# Mutating a minibinder against a Pseudoalteromonas isomerase

The surface covered by the binder was a largely helical patch on 5-carboxymethyl-2-hydroxymuconate isomerase from Pseudoalteromonas, rich in charged and polar side chains. The binder, a 64-residue miniprotein, met it with its second and third helices. All structures and outcomes described here were computed rather than measured.

Target sequence: MPHIIIELSDNLAPQAQFIVERIQQSAVSCGLFDSSSVKTRALIYQHFVLGNHSDSFIHVQAKILSGRTERQKQDLSDCLIDCLQHHWPNEGCLSVEIIDMDKQSYRKHQK

Starting binder sequence: QQQEREHQRTREEFKNLSDAELNRRYDRAFQIALAAMRRGDQATNQKYAYVQYYALREARRRRQ

Folding the sequences together gives this model.
């Protein structure tokens, strides 16, 4: 049930599938989810400005069902940002945020 | 219990690796886990997922 949305500057578009796969596996490695429940995708932004004047960015929104502890959320965000820093150590704008989804209203169907 | 002890042993082993060795262990575990994920081999994916996790956690500890 985690939905991981990666926002990328368009100069990283050639790497988009690679980024998606790295983040998917990183989220699985954290041990908080059944691996079949993690869904990762990317959005490409052609128009952006970054305050630190970096020419590229990777931002990860990890949307998870509510009810995880702060420690679990921090562990997940550390896992994801460490993955980004490992694979893109020279990128000047990397970020992760954890977003609670309302557990009571969430619905899915998965064969 | 056996899995938890194996995880602890891996954490201690990784503390003793050079940075280069740690990176190689991470990269290898990642490739194995990714290939297993693509073919639906959950057991192999899980086995190597914890290796990835502990390698990155040790790298973070070294940066602090």
């Amino acid at each position: 049930m985690p939905h991981i949305i990666i926002e990328l500057s368009d100069n990283l578009a050639p790497q988009a599938q690679f980024i998606v796969e790295r983040i998917q596996q990183s989220a699985v490695s954290c041990g908080l989810f059944d691996s079949s429940s993690v869904k990762t995708r990317a959005l490409i932004y052609q128009h952006f400005v970054l305050g630190n004047h970096s020419d590229s960015f990777i931002h990860v929104q990890a949307k998870i069902l509510s009810g995880r502890t702060e420690r679990q959320k921090q562990d997940l965000s550390d896992c994801l940002i460490d993955c980004l820093q490992h694979h893109w150590p020279n990128e000047g704008c990397l970020s992760v945020e954890i977003i609670d989804m309302d557990k009571q209203s969430y619905r899915k169907h998965q064969k | 219990q056996q899995q938890e002890r194996e995880h602890q042993r891996t954490r201690e082993e990784f503390k003793n690796l050079s940075d280069a060795e740690l990176n190689r262990r991470y990269d290898r575990a990642f490739q194995i886990a990714l290939a297993a994920m693509r073919r639906g081999d959950q057991a192999t994916n899980q086995k190597y997922a914890y290796v990835q996790y502990y390698a990155l956690r040790e790298a973070r500890r070294r940066r602090q």

Each trial mutated the best design so far, called the baseline, and was compared with it. Residues belong to the binder unless identified as the target's.

## Trial 1: Ala49Phe

Against the starting design, Ala49Phe was predicted to bind far worse. Ala49, in helix 3, had rested against target Ser29, and the variant had no reliable docked arrangement. A site that suited a methyl group probably lacked room for an aromatic ring.

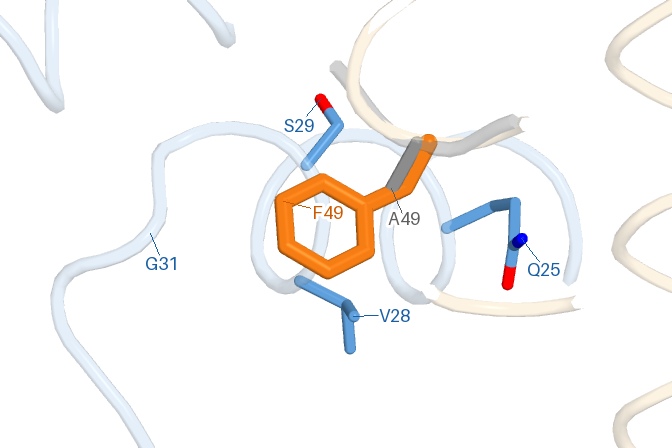
Ala49Phe with target Gln25, Val28, Ser29 and Gly31, showing the old side chain in gray, the new one in orange and target residues in blue. Dashes in these pictures mark polar contacts in a single prediction; a bond that most other predictions lack is treated as absent in the text.

## Trial 2: Tyr26Arg/Phe30Leu/Arg57Ile

Introducing Tyr26Arg/Phe30Leu/Arg57Ile impaired predicted binding. In helix 2, Tyr26 had touched target His86 and hydrogen-bonded to His87, while Phe30 lay against target Arg22 and Gln25. Arg57, in helix 3, had paired with target Asp75, despite the nearby positive charge of target Arg71. The variant could not be placed confidently, and no single mutation could be blamed.

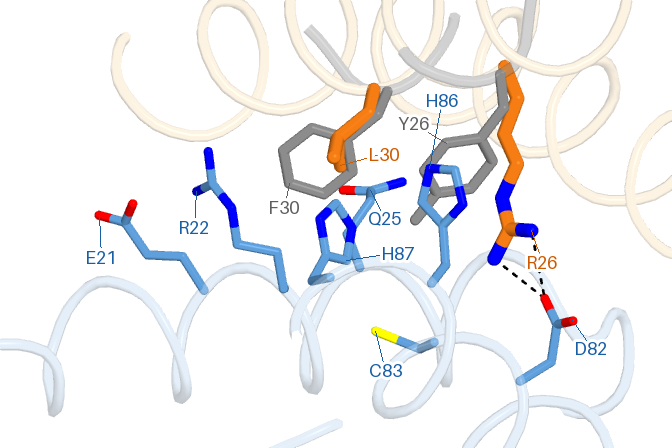
Phe30Leu and Tyr26Arg with target Arg22, Gln25, His86 and His87.

## Trial 3: Ala59Glu

With Ala59Glu, predicted affinity improved. Ala59, in helix 3, had made no consistent contact, whereas glutamate reached target His86, packing against it and forming a hydrogen bond. That added contact plausibly outweighed the loss of Met37's packing on target Gln24 and Gln52's hydrogen bond to target Gln25. Glu59 was carried forward.

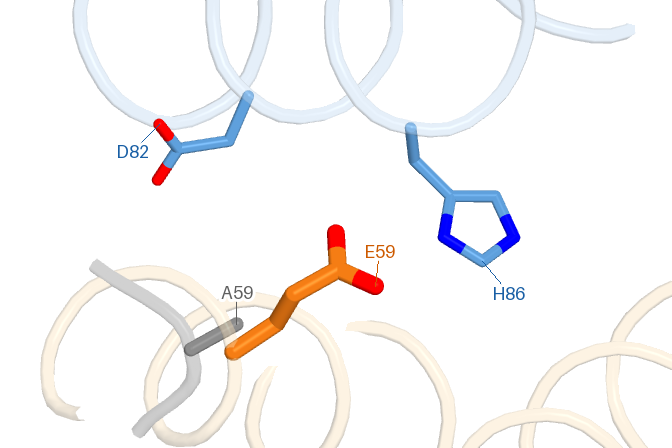
Ala59Glu with target Asp82 and His86.

## Trial 4: Tyr26Arg/Tyr53Phe

The Tyr26Arg/Tyr53Phe variant looked like a far worse binder in the prediction. Tyr26 had engaged target His86 and His87, while Tyr53, in helix 3, covered target Ser29, Cys30 and Cys79 and hydrogen-bonded to Asp75. No dependable complex emerged. Losing the first ring or the second tyrosine's hydroxyl could each have contributed.

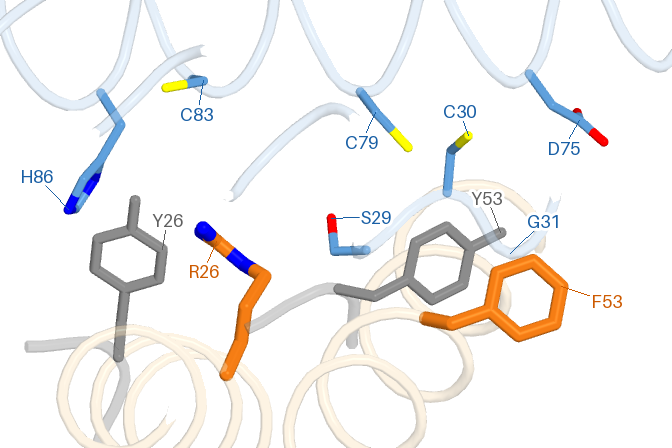
Tyr53Phe and Tyr26Arg with target Ser29, Cys30, Asp75, Cys79 and His86.

## Trial 5: Asn16Arg

Relative to the baseline, Asn16Arg was computed to be far worse. Asn16 sat in helix 1 without any lasting target contact, yet the variant's position on the target became uncertain. The contacts did not explain this result.

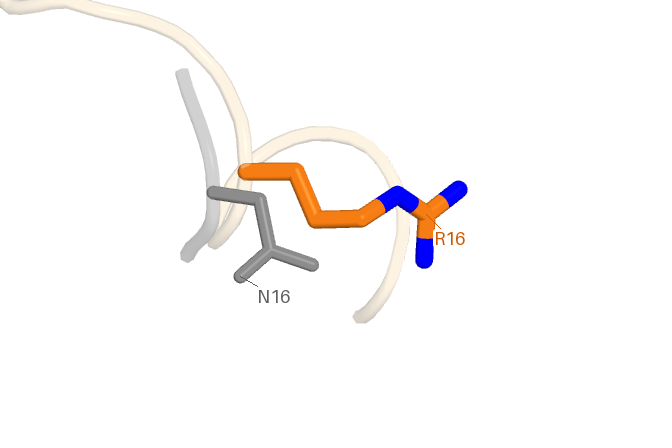
Asn16Arg overlaid on the earlier design's pose, with no target residue near enough to be drawn.

## Trial 6: Asn23Asp

In this binder, Asn23Asp greatly weakened predicted binding. Asn23, in helix 2, had hydrogen-bonded to target His86, and the variant gave no trustworthy complex. Aspartate kept the shape while adding a negative charge, but it can also hydrogen-bond to histidine, so the cause remained unclear.

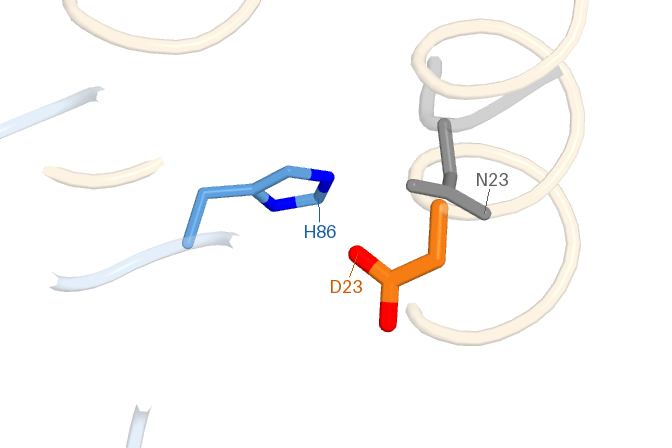
Asn23Asp with target His86.

## Trial 7: Gln52Asn

After Gln52Asn, expected affinity fell sharply. Gln52, in helix 3, had only grazed target Gln25 and Ser29 in this baseline, and the variant did not dock convincingly. An amide one carbon shorter may have been unable to reach them, although such light contacts hardly accounted for so large a loss.

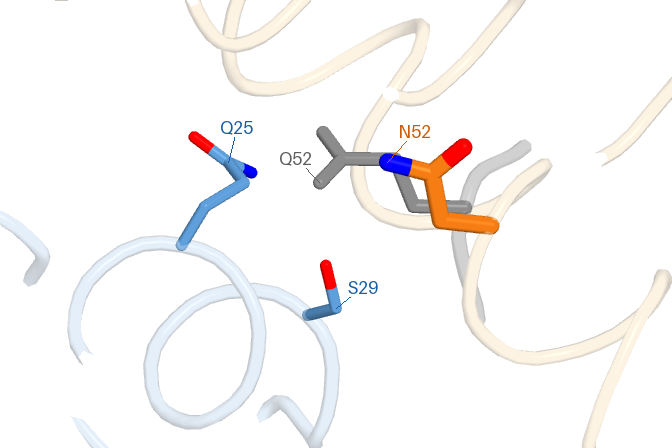
Gln52Asn with target Gln25 and Ser29.

## Trial 8: Tyr53Ala

The Tyr53Ala variant was modelled as a far poorer binder than the baseline. Alanine removed both the ring that covered target Ser29, Cys30 and Cys79 and the hydroxyl that reached target Asp75. No reliable placement remained, suggesting that this patch needed a large side chain to cover it.

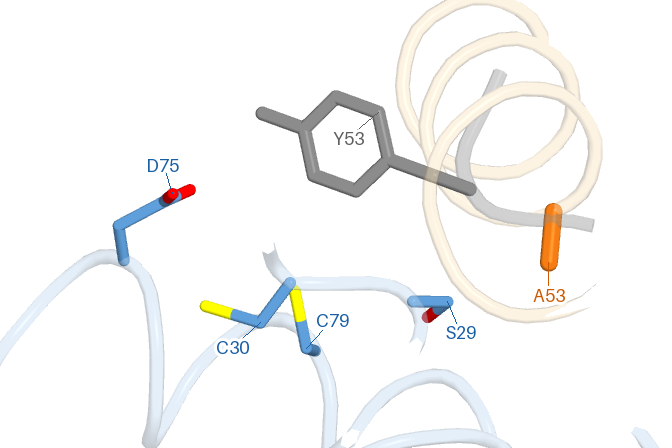
Tyr53Ala overlaid on the earlier design's pose, with target Ser29, Cys30, Asp75 and Cys79.

## Trial 9: Asn45Glu

Compared with the baseline, Asn45Glu was predicted to be better. Asn45, in helix 3, had hydrogen-bonded to target Gln25. Glutamate kept that partner and added target Ser35, probably because its longer side chain carried two acceptor oxygens within reach.

Elsewhere, Asp27 gained a salt bridge to target Arg22, Ala49 touched target Val28, and Gln52 recovered its bond to target Gln25. Tyr53 lost its packing on target Cys30, as did Arg60 on target Asp78. Glu45 joined Glu59 in the baseline.

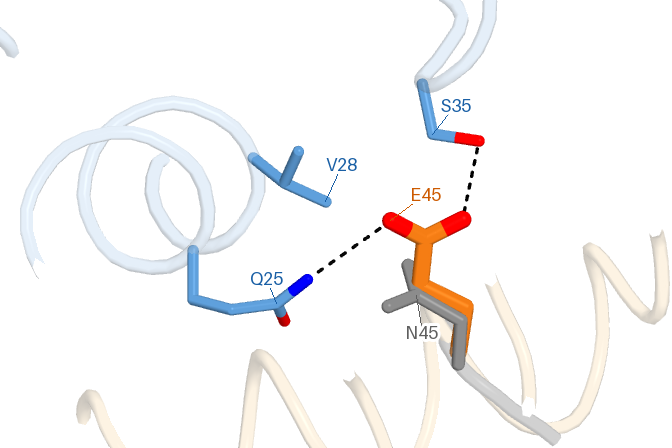
Asn45Glu with target Gln25, Val28 and Ser35.

## Trial 10: Ala33Lys/Tyr50Phe/Arg60Lys

Introduced together, Ala33Lys/Tyr50Phe/Arg60Lys severely impaired modelled binding. Ala33, in helix 2, had brushed target Gln25. In helix 3, Tyr50 had skimmed target Ser29 and Gly31, and Arg60 had formed a salt bridge with target Asp82. The variant had no well-defined complex. Crowding at position 33 and loss of arginine's broad guanidinium group were both possible causes.

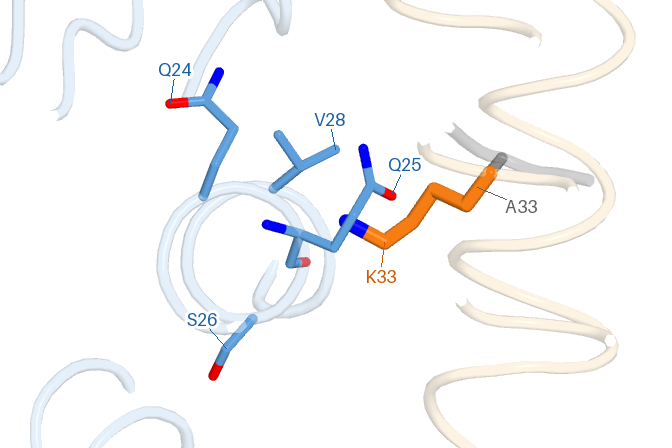
Ala33Lys overlaid on the earlier design's pose, with target Gln24, Gln25, Ser26 and Val28.

## Trial 11: Tyr50Thr/Glu59Gln

For Tyr50Thr/Glu59Gln, computed affinity worsened greatly. Thr50 lost the tyrosine's faint contacts, and Gln59 merely grazed target His86, where glutamate had packed and hydrogen-bonded. Asp27 traded its salt bridge with target Arg22 for a hydrogen bond to target His86, and Gln52 let go of target Gln25. The histidine may have preferred a carboxylate to an amide at position 59, though that mutation was not tested alone.

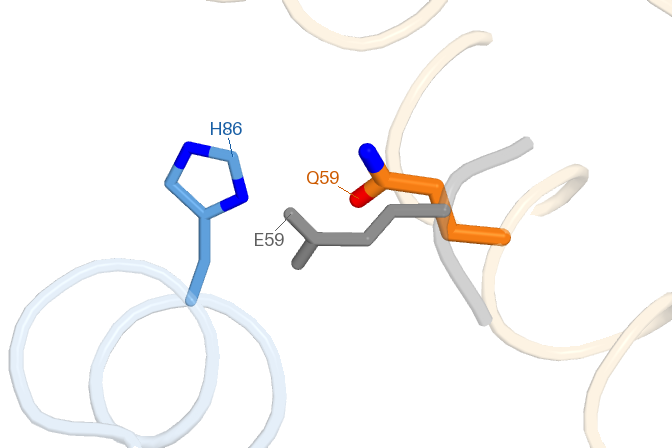
Glu59Gln with target His86.

## Trial 12: Ala49Phe/Glu59Ala

The Ala49Phe/Glu59Ala variant appeared far worse than the baseline in the calculations, and its docking was uncertain. It put a ring where Ala49 had fitted against target Val28 and Ser29, and removed Glu59's bond to target His86. Earlier single mutations had favored Ala49 and Glu59, so both changes probably hurt.

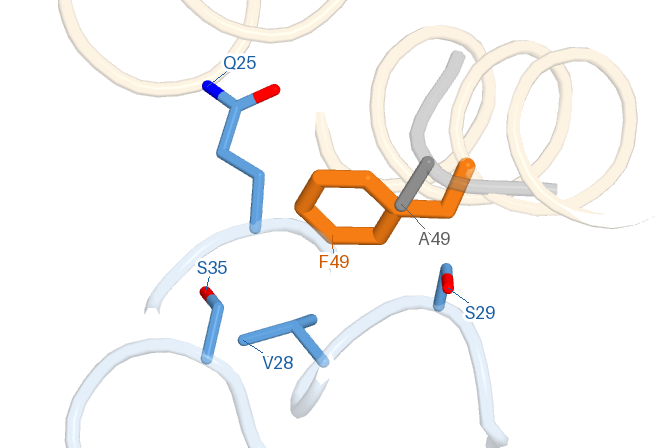
Ala49Phe with target Gln25, Val28, Ser29 and Ser35.

## Trial 13: Asn23Asp/Tyr50Arg/Val51Ile

Set against the baseline, Asn23Asp/Tyr50Arg/Val51Ile was predicted to bind better. Asp23 hydrogen-bonded to target His86, which Asn23 had by now only brushed. Arg50 gave up the tyrosine's light contacts, position 51 in helix 3 had no steady contact before or after, and Arg60 regained its packing on target Asp78.

All three mutations were kept, with none individually credited. Asn23Asp alone had been predicted far worse before Glu45 arrived, so its effect may have depended on the surrounding sequence.

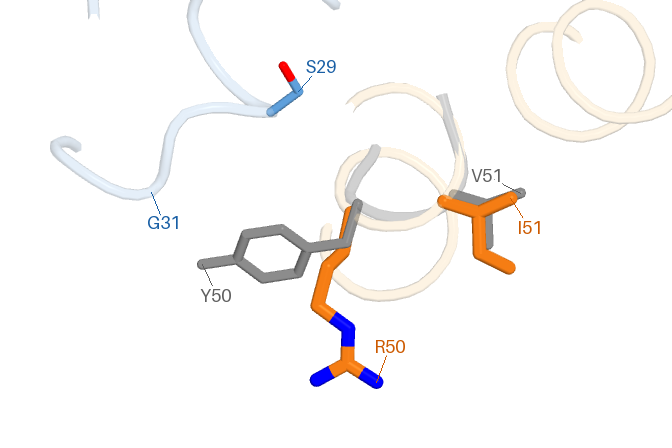
Tyr50Arg and Val51Ile with target Ser29 and Gly31.

## Trial 14: Ala49Phe

When introduced into the updated baseline, Ala49Phe drastically reduced predicted binding. Ala49 had still nestled against target Val28 and Ser29, and the variant again lacked a credible placement. The repetition in a different background strengthened the inference that space here was tight.

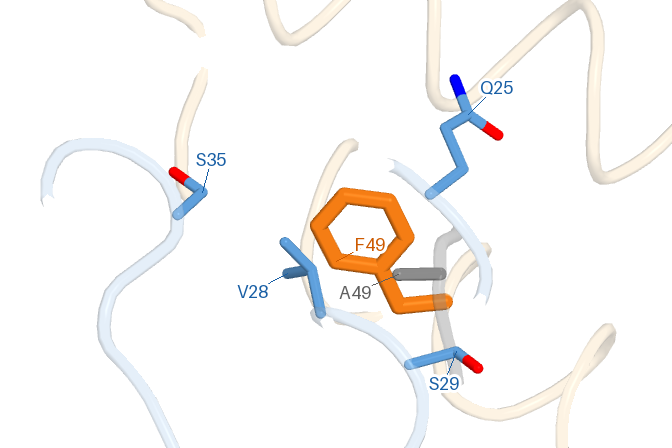
Ala49Phe with target Gln25, Val28, Ser29 and Ser35.

## Trial 15: Asp27Glu/Leu34Tyr

With Asp27Glu/Leu34Tyr, expected affinity improved. Both helix 2 positions kept their partners: Glu27 formed a salt bridge with target Arg22, and Tyr34 packed against target Glu21. Arg38 lost its salt bridge to that same glutamate. A longer acid or a broader ring may have fitted better, but the contacts offered no clear explanation. Both mutations were carried forward.

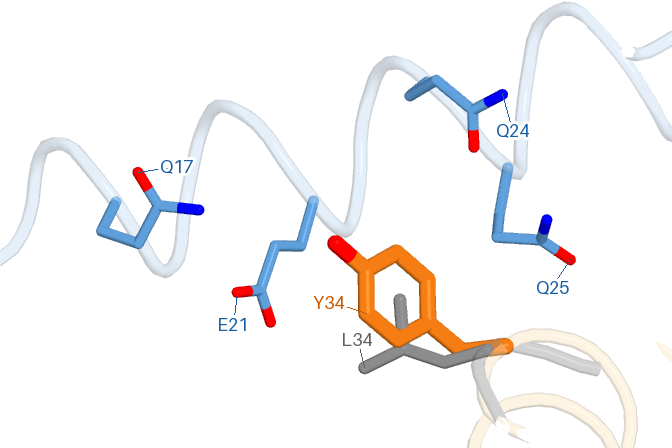
Leu34Tyr with target Gln17, Glu21, Gln24 and Gln25.

## Trial 16: Leu56Lys

The Leu56Lys variant looked like a worse binder in the model. Leu56, in helix 3, had packed against target Asp82, Cys83 and His86. Lysine kept the aspartate and histidine contacts and even hydrogen-bonded to the histidine, but lost the cysteine. Nonpolar packing by a branched side chain was apparently worth more than the extra hydrogen bond.

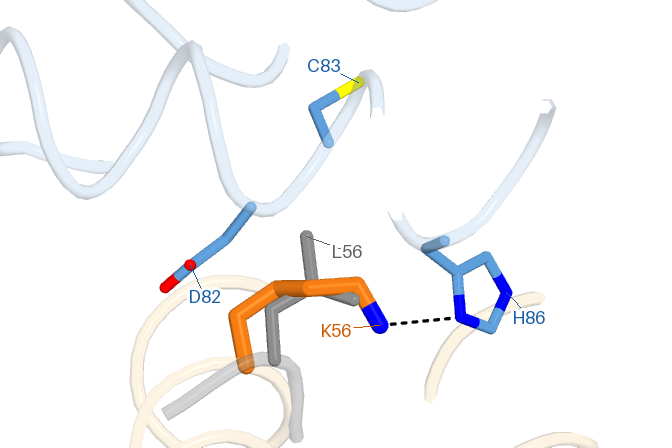
Leu56Lys with target Asp82, Cys83 and His86.

## Trial 17: Tyr26Trp/Gln31Tyr/Arg60His

Versus the baseline, Tyr26Trp/Gln31Tyr/Arg60His was computed to be far worse, with no secure docking. Tyr26 had engaged target His86 and His87, Gln31 in helix 2 had grazed target Arg22, and Arg60 had bridged target Asp78 and Asp82. A short, mostly neutral histidine was unlikely to sustain both salt bridges, although either of the other bulky rings could also have interfered.

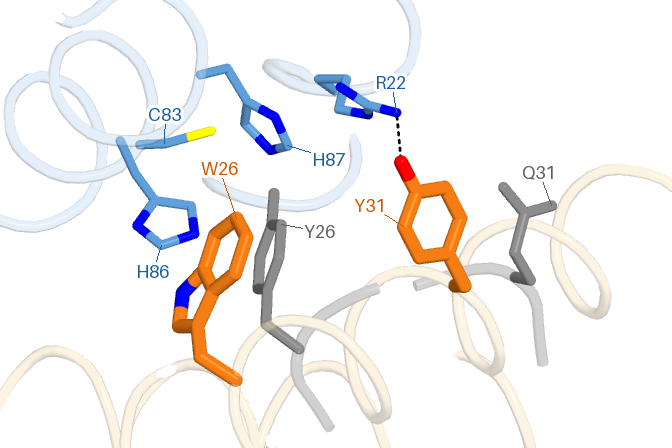
Tyr26Trp and Gln31Tyr with target Arg22, Cys83, His86 and His87.

## Trial 18: Glu27Asp/Tyr34Arg/Glu59Thr

Introducing Glu27Asp/Tyr34Arg/Glu59Thr strongly impaired predicted binding. Asp27 retained the salt bridge to target Arg22, and Arg34 replaced ring packing on target Glu21 with a salt bridge, as Arg38 regained its own. However, Thr59 scarcely reached target His86, Arg60 lost target Asp78, and Arg63 lost its salt bridge to target Asp82. The new charge pairs seemingly could not offset the loosening at the end of helix 3.

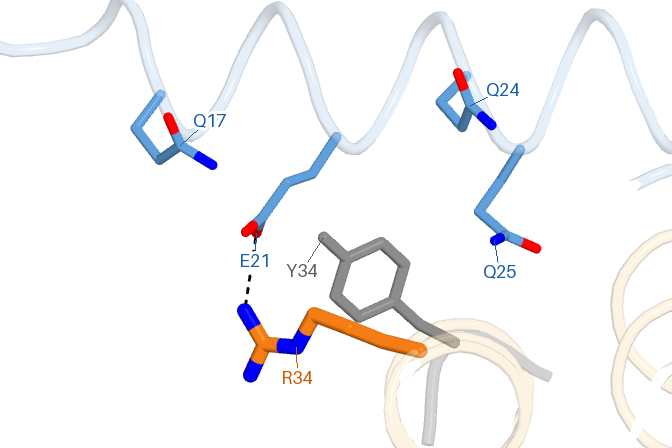
Tyr34Arg with target Gln17, Glu21, Gln24 and Gln25.

## Trial 19: Phe30Asn/Gln31Tyr/Glu45Gln

After Phe30Asn/Gln31Tyr/Glu45Gln, modelled affinity dropped steeply. Phe30 had spanned target Glu21, Arg22 and Gln25, whereas Asn30 touched only the arginine. Tyr31 made no lasting contact, and Gln45 kept target Gln25 but lost Ser35. Tyr34 gained a hydrogen bond to target Glu21, while Glu27 lost its salt bridge. Reduced packing and lost polar contacts probably both mattered.

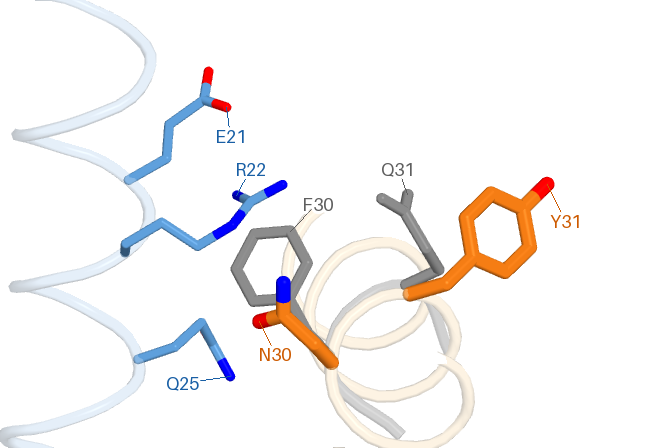
Phe30Asn and Gln31Tyr with target Glu21, Arg22 and Gln25.

## The resulting design

The best design came from trial 15 and carried Asn23Asp/Asp27Glu/Leu34Tyr/Asn45Glu/Tyr50Arg/Val51Ile/Ala59Glu. It was predicted to bind far better than the starting design, with a confidently modelled interface.

Final binder sequence: QQQEREHQRTREEFKNLSDAELDRRYERAFQIAYAAMRRGDQATEQKYARIQYYALREERRRRQ

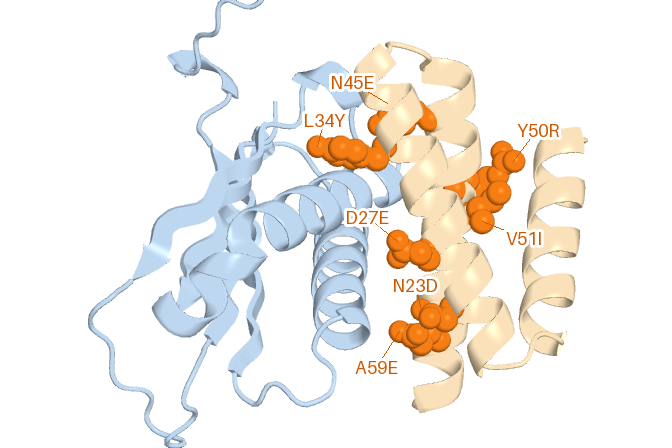
The whole final complex, with the target in pale blue, the binder in pale orange and side chains that differ from the start as orange spheres.

## What the predictions favored on this target

The predictions favored a packed center, with small Ala49 against target Ser29, aromatic Tyr53 over target Ser29, Cys30 and Cys79, and nonpolar Leu56 against target Cys83. Gln52 supplied a long amide for target Gln25. On helix 2, the preferred design kept rings at Tyr26, beside target His86 and His87, and at Phe30 and Tyr34, by target Glu21, although these were only varied in combinations.

Around that center, the clearest predicted gains came from glutamates with enough reach to add hydrogen bonds: Glu45 to target Gln25 and Ser35, and Glu59 to target His86. Glu27 faced target Arg22, Arg60 paired with target Asp78 and Asp82, and Arg63 also paired with target Asp82. Asp23 bonded to target His86 but was favored only in combination.

The predictions argued against bulk at binder position 49, shortening at 52 or 53, lysine at 56 and, for unexplained reasons, arginine at 16. Every combination that replaced Tyr26, Phe30, Glu59 or Arg60 was also disfavored, as was trading the packing of Leu56 for an extra hydrogen bond.